A minibinder against a bacterial isochorismatase-like protein

The starting design was a 77-residue minibinder that laid its second and third helices against the target, a bacterial isochorismatase-like domain-containing protein. All structures and binding effects described here were predicted by computation, and none was measured.

Target sequence: MLNKDDTVFVLVDVQGNLAGLMHDKQTLFSNLQKLIKSLQILNIPIIWLEQNPQAIGQTIPLISSLLVGQKPISKMSFSAFQEEHFVKQLEQLDRKQVLIAGIESHVCVYQTAMDLLSANYHVELVSDAVASRTQSNKQIALLKMQNQGITLTSTEMALFELLGVAEGKQFKQIIKIIK

Starting design: MSREEQLLELLRMLESSPNSDSEEIRLAAAFVRQALRYVRRRLAANGDGDGSEEPRRNARMIVLWAAMVAYEVLQSQ

Predicted starting complex, target first:
């Protein structure tokens, strides 16, 4: 089960016009905002990634506006694990549980999740906070990752698991965000 | 055909589509334009790409990605 002190969130490549072409993008964006805001309330670190922003564009403002005071780690590889700055930041955080979300489910999310799993992290994919340009590519990616040992979760599932109790300031703040 | 010429052809196809006003076509065209700017910057800044094969792979990958996006959007119309 996810533990607030051992969890890190990896946000993958929600960039430019490509983000606008995702299947069911409104659900994707809504859940990403809920997830980012709530994880910040829980003091869970966020690793913010961008793929080749000069070619693809920057993270969309709807998301980047929630990450004030942070800078993205730029990568040229599909898997973030091939980018040394990502691996260094991940190791420095010394957290063993990884929540992963972003785009595309079947490309950068998939390859990053598989490399994290191979590196002995407990990986949970936030199923309603990932997307591909087609529904079928998302569905295939989720099935493949689950068959390989990645745990599927959802925005609400992960947040309630991290909260653990239905009381307190963090619970009250997060319930207002989720609703 | 050069990478620049390939991207310009993709733009022509998107902009000449009967559905050129759709949000999907506009976003695909914007993605292709971003890719074109990237490729043109590399051509103008020959020394910035060093001499390795990695910048060439990155440019090829972006062109292929732009093509996949463009054809997918055109076929969905």
């Amino acid at each position: 089960m996810l533990n607030k002190d051992d969890t890190v969130f990896v946000l993958v490549d929600v960039q430019g016009n490509l983000a606008g072409l995702m299947h069911d993008k409104q659900t994707l964006f809504s859940n990403l905002q809920k997830l980012i805001k709530s994880l910040q309330i829980l003091n869970i670190p966020i690793i913010w990634l961008e793929q080749n922003p000069q070619a693809i564009g920057q993270t969309i403002p709807l998301i980047s506006s929630l990450l004030v005071g942070q800078k993205p780690i730029s990568k040229m590889s599909f898997s973030a694990f091939q980018e040394e700055h990502f691996v260094k930041q991940l190791e420095q955080l010394d957290r063993k549980q990884v929540l992963i979300a972003g785009i595309e489910s079947h490309v950068c999310v998939y390859q990053t999740a598989m490399d994290l799993l191979s590196a002995n992290y407990h990986v949970e994919l936030v199923s309603d906070a990932v997307a591909s340009r087609t529904q079928s590519n998302k569905q295939i990616a989720l099935l493949k990752m689950q068959n390989q040992g990645i745990t599927l979760t959802s925005t609400e599932m992960a947040l309630f698991e991290l909260l653990g109790v239905a009381e307190g300031k963090q619970f009250k703040q997060i319930i207002k965000i989720i609703k | 055909m050069s990478r620049e010429e390939q991207l310009l052809e993709l733009l022509r196809m998107l902009e000449s589509s009967p559905n050129s006003d759709s949000e999907e076509i506009r976003l695909a065209a914007a993605f292709v334009r971003q890719a074109l700017r990237y490729v043109r910057r590399r051509l103008a800044a020959n020394g910035d790409g060093d001499g390795s094969e990695e910048p060439r792979r990155n440019a090829r990958m972006i062109v292929l990605w732009a093509a996949m996006v463009a054809y997918e959007v055109l076929q969905s119309q």

On binder helix 2, E23 formed a salt bridge with target K25, while L27, A30 and F31 covered target N17, L18, G20, L21 and I56. Further along, binder Q34 and Y38 rested on the target stretch from N52 to I56. On helix 3, binder N58 met target M76, M61 met F78, and I62 met A55 and I56. Binder W65 lay against target L18, Q51 and I56, and binder V69 and E72 reached target R133. Each mutant was made from the running best, initially this design, and compared with it.

Mutant 1. V73I lengthened a helix 3 valine that only grazed target L21. Predicted binding was reduced. The isoleucine still made just a glancing contact with L21, so the extra carbon bought no visible packing, and the contacts did not explain the loss.

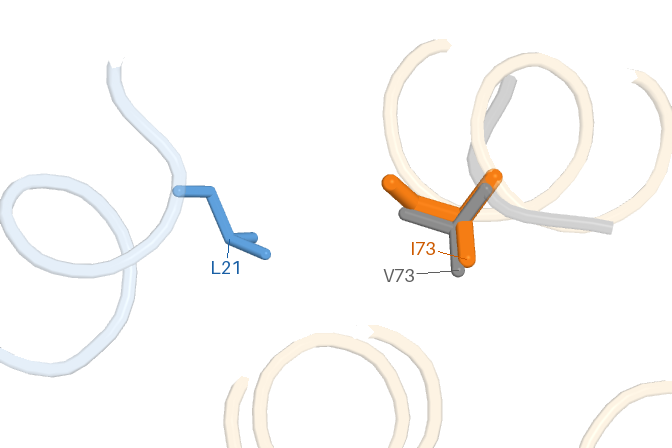
V73I beside target L21, with the old side chain gray, the new one orange and target residues blue. Here and below, any dashes link polar atoms that lie close in one sampled model; a bond that most other predictions lack is treated as absent in the text.

Mutant 2. V69I/E72I changed two helix 3 residues that lay against target R133, one of which, E72, also formed a salt bridge with it. The pair was predicted to be very harmful. No reliable bound arrangement emerged. Losing the charge partner of R133 was a plausible cause, but the two edits could not be separated.

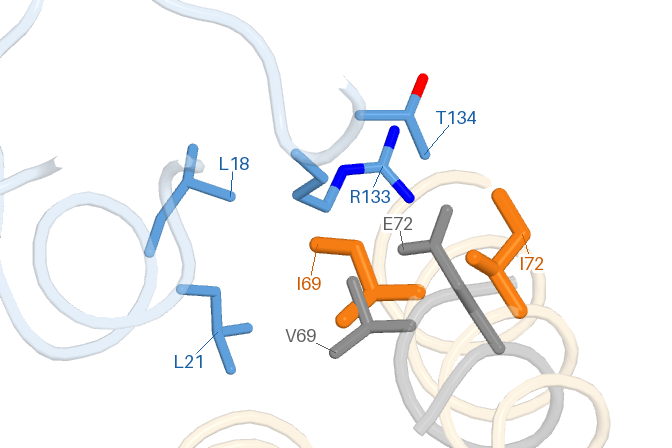
V69I/E72I with target L18, L21, R133 and T134.

Mutant 3. A28W put the largest side chain in place of a helix 2 alanine that brushed target L21. This mutant was far inferior by the score, and the complex could not be modelled with confidence. There was probably no room for an indole ring here.

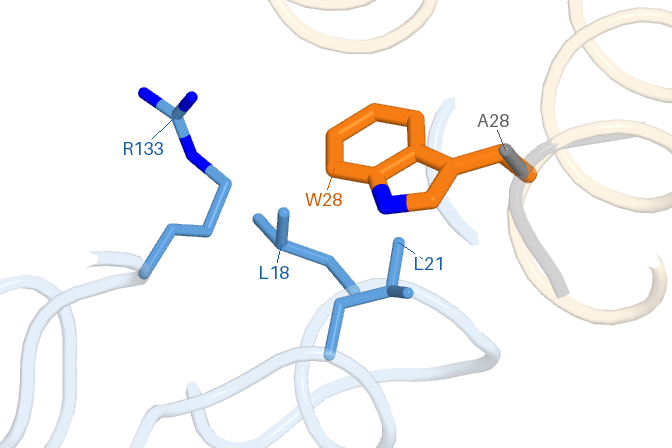
A28W laid onto the earlier design's pose, with target L18, L21 and R133.

Mutant 4. L27T/A28W combined that tryptophan with a shorter, polar replacement for binder L27, which had covered target N17, G20 and L21. Predicted binding was greatly reduced, and the binder's placement was again uncertain. Since A28W alone had done similar damage, little could be learned about the threonine.

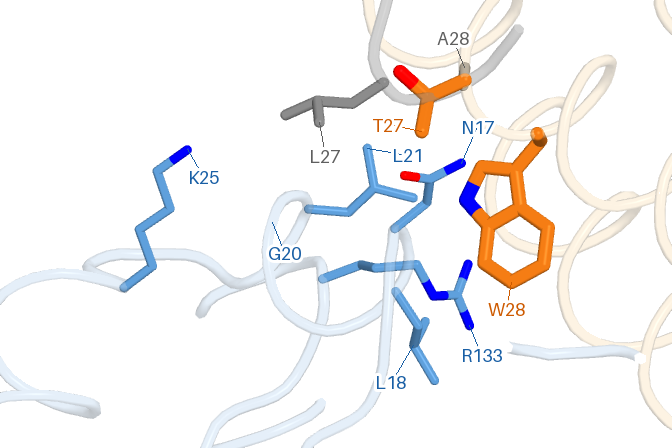
L27T/A28W with target N17, L18, G20, L21, K25 and R133.

Mutant 5. Q34V/W65V shortened one residue on each contacting helix. Binder Q34 had hydrogen-bonded to the backbone of target Q54 and rested on A55 and I56, while W65 had lain against target L18, Q51 and I56. Together the edits were predicted to be severely harmful, leaving no trustworthy pose. Valine offers neither a side-chain hydrogen bond nor a broad ring, and either loss might have been responsible.

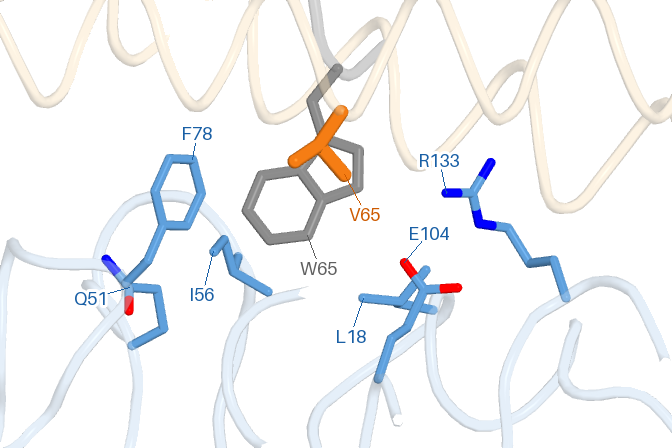
The W65V edit with target L18, Q51, I56, F78, E104 and R133.

Mutant 6. E24D trimmed one carbon from a helix 2 glutamate at the fringe of target L21. Predicted binding was essentially unchanged, and the edit was not kept. The aspartate made fuller contact with L21, but a small charged group presumably had little to gain from a leucine.

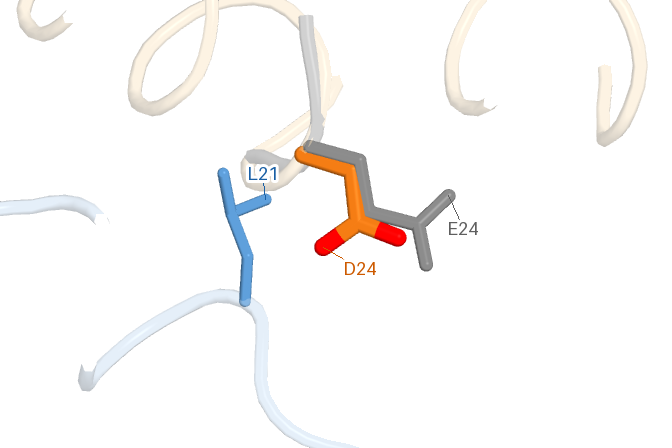
E24D beside target L21.

Mutant 7. E72W replaced the binder glutamate that lay along target R133 and paired with its charge. The edit was predicted to be very harmful, and no dependable pose was found. Both mutants lacking E72 had now fared badly, suggesting that the salt bridge mattered, although the bulk of tryptophan may have contributed.

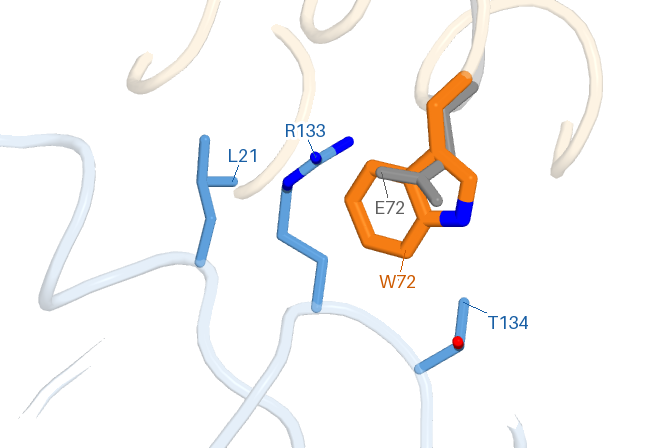
E72W with target L21, R133 and T134.

Mutant 8. R41K exchanged one positive residue for another on helix 2, where the arginine had skimmed target Q54. This was predicted to be harmless but brought no gain, so it was dropped. The lysine made no lasting contact with the target, implying that the original touch was worth little.

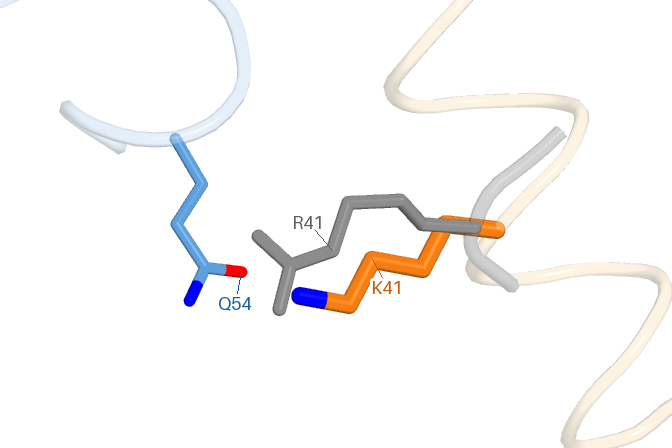
R41K beside target Q54.

Mutant 9. N58D turned an amide into an acid of nearly the same shape on helix 3, against target M76. Predicted binding was improved, and this mutant became the running best. The aspartate still rested on M76, while binder Q34 lost its contact with target I56. These contacts did not account for the gain, though the added negative charge may have played a part.

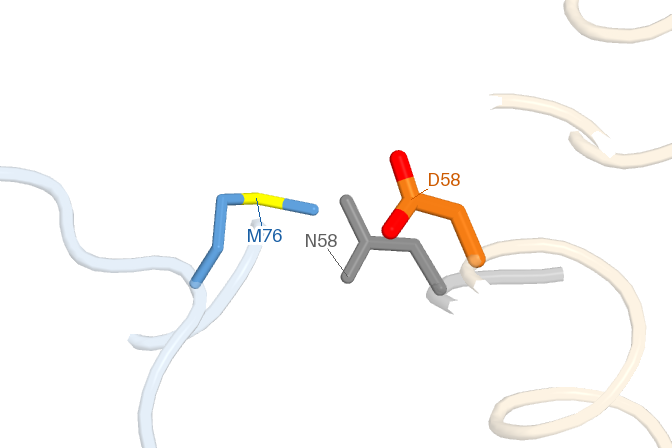
N58D beside target M76.

Mutant 10. N19R placed a positive charge in a binder loop that had no persistent contact with the target. Predicted binding stayed about the same, and the edit was not retained. The arginine found no partner either, probably because the loop lay too far away.

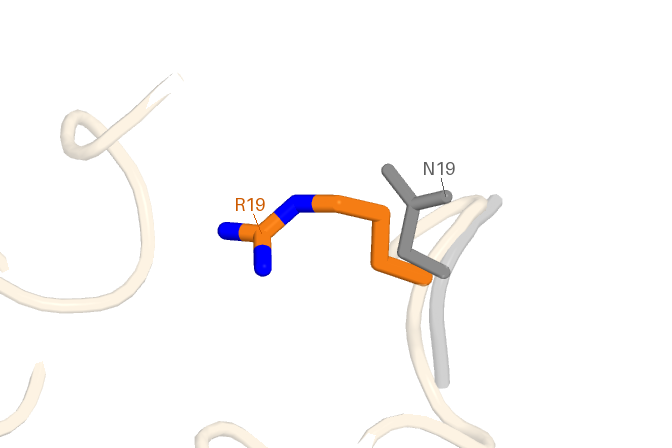
N19R, with no target residue near enough to draw.

Mutant 11. E23Q/I62L neutralized the helix 2 partner of target K25 and reshaped the helix 3 isoleucine resting on target A55. By the score, the mutant was far inferior. Q23 only brushed K25, whereas L62 kept the A55 contact and binder Q34 regained target I56. The broken salt bridge was the most visible explanation, but a poorer fit of leucine could not be excluded.

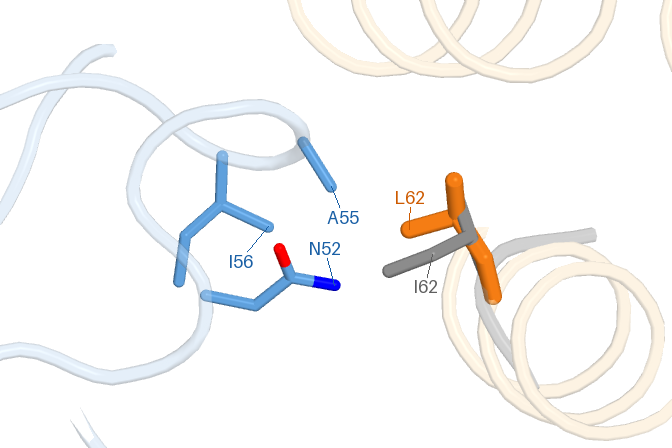
The I62L edit with target N52, A55 and I56.

Mutant 12. L27Y/A30W introduced two aromatic rings on helix 2, where L27 had covered target N17, G20 and L21 and A30 now only grazed N17. Predicted binding was sharply reduced, and the binder could not be placed reliably. This face of the helix probably sat too close to the target for so much bulk, though neither ring could be blamed individually.

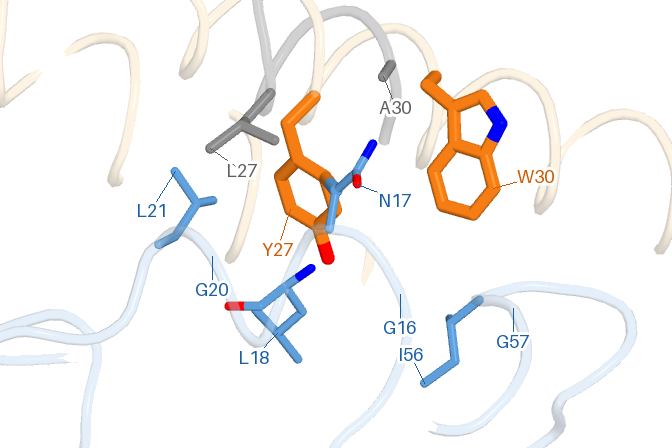
L27Y/A30W with target G16, N17, L18, G20, L21, I56 and G57.

Mutant 13. I62W enlarged the binder isoleucine that rested on target A55. It was predicted to be strongly harmful. The tryptophan reached both A55 and I56, but neighboring binder M61 lost its contact with target F78. The ring may have wedged helix 3 away from the target, costing more than its added contact supplied.

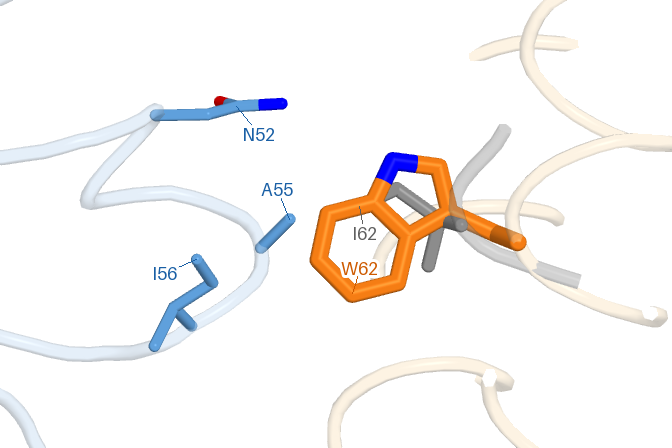
I62W with target N52, A55 and I56.

Mutant 14. P55D replaced a helix 3 proline that had no regular contact with the target. The edit was predicted to be harmless, with no clear benefit, and the running best stood. The aspartate also stayed clear of the target, which likely explained the indifference.

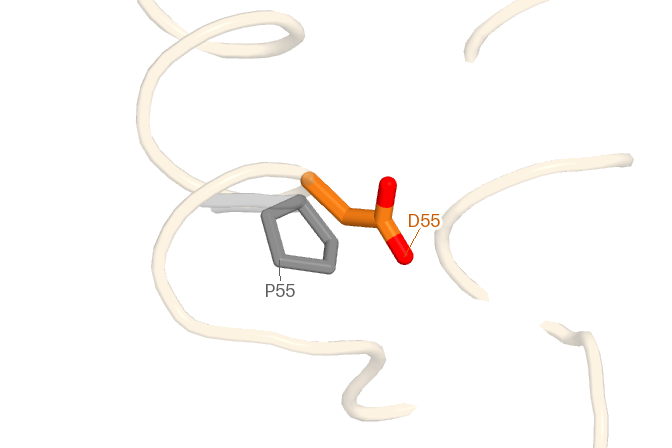
P55D, with no target residue within drawing range.

Mutant 15. A30G/P55D repeated that edit and removed the methyl group of binder A30, which had grazed target N17. The pair was predicted to be helpful, and both edits entered the running best. G30 still grazed N17, D55 remained out of contact, and binder Q34 recovered target I56. Because P55D alone had been neutral, the gain pointed to the glycine, on its own or with the aspartate. Glycine usually costs helix stability, but here it may have let helix 2 settle closer.

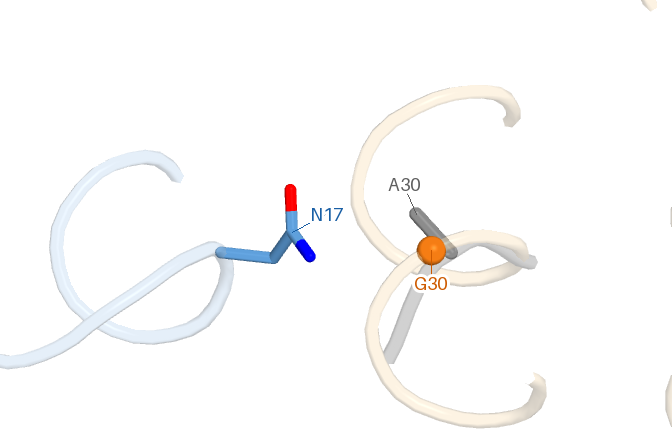
The A30G edit beside target N17.

Mutant 16. W65Y swapped one aromatic residue for another on helix 3, where the tryptophan now lay against target L18, Q51, I56 and F78. This mutant was superior by the score and became the running best. The tyrosine kept the L18 contact, gave up the others and hydrogen-bonded to target E104. Its ring probably preserved enough nonpolar cover while its hydroxyl satisfied a carboxylate that tryptophan had not engaged.

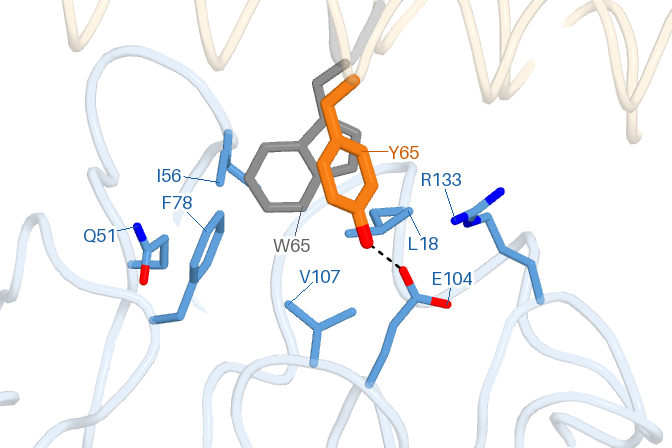
W65Y with target L18, Q51, I56, F78, E104, V107 and R133.

Mutant 17. V69Q put a longer, polar side chain in place of a helix 3 valine that lightly touched target L18, L21 and R133. Predicted binding was greatly reduced, and the edit was discarded. The glutamine lay against R133 but left both leucines, and binder Q34 lost target I56. An amide probably suited this partly nonpolar spot poorly and may have shifted the helices.

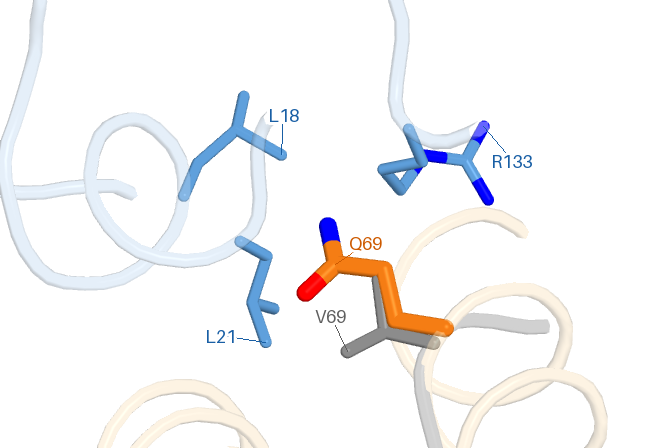
V69Q with target L18, L21 and R133.

The best design overall was mutant 16, carrying A30G/P55D/N58D/W65Y. Its predicted binding was greatly improved over the start, and its interface was modelled with confidence.

Final design: MSREEQLLELLRMLESSPNSDSEEIRLAAGFVRQALRYVRRRLAANGDGDGSEEDRRDARMIVLYAAMVAYEVLQSQ

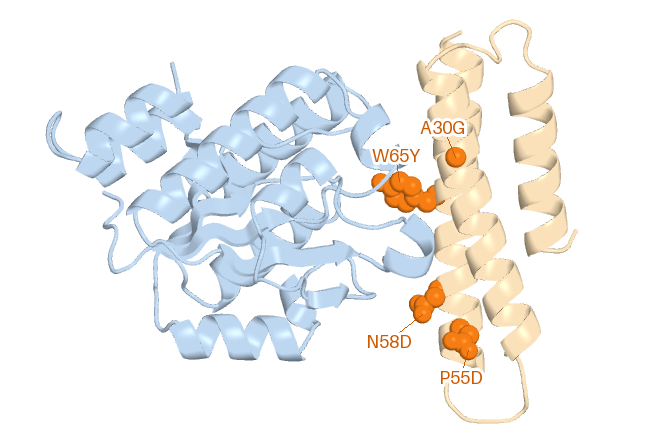
The final complex, with the target pale blue, the binder pale orange and side chains that differ from the start as orange spheres.

For this target, the predictions favored a nonpolar center, with binder L27, F31, M61 and I62 covering target L18, L21, A55, I56 and F78. Binder Q34 and Y38 added hydrogen bonds to the backbone of target Q54 and to N52. Most of these roles were read from the modelled structure rather than from single edits. Tyrosine was preferred at binder position 65, where it could both cover target L18 and hydrogen-bond to E104. Acids were favored at binder 72, opposite target R133, at 58, beside M76, and less certainly at 23, opposite K25.

The predictions also favored small residues in close quarters: alanine at binder 28, glycine at 30 (tested only with D55), and valine at 69 and 73. They argued against tryptophan at 28, 62 or 72, paired aromatics at 27 and 30, glutamine at 69, and giving up either salt bridge. Single edits at the peripheral binder positions 19, 24, 41 and 55 made little predicted difference.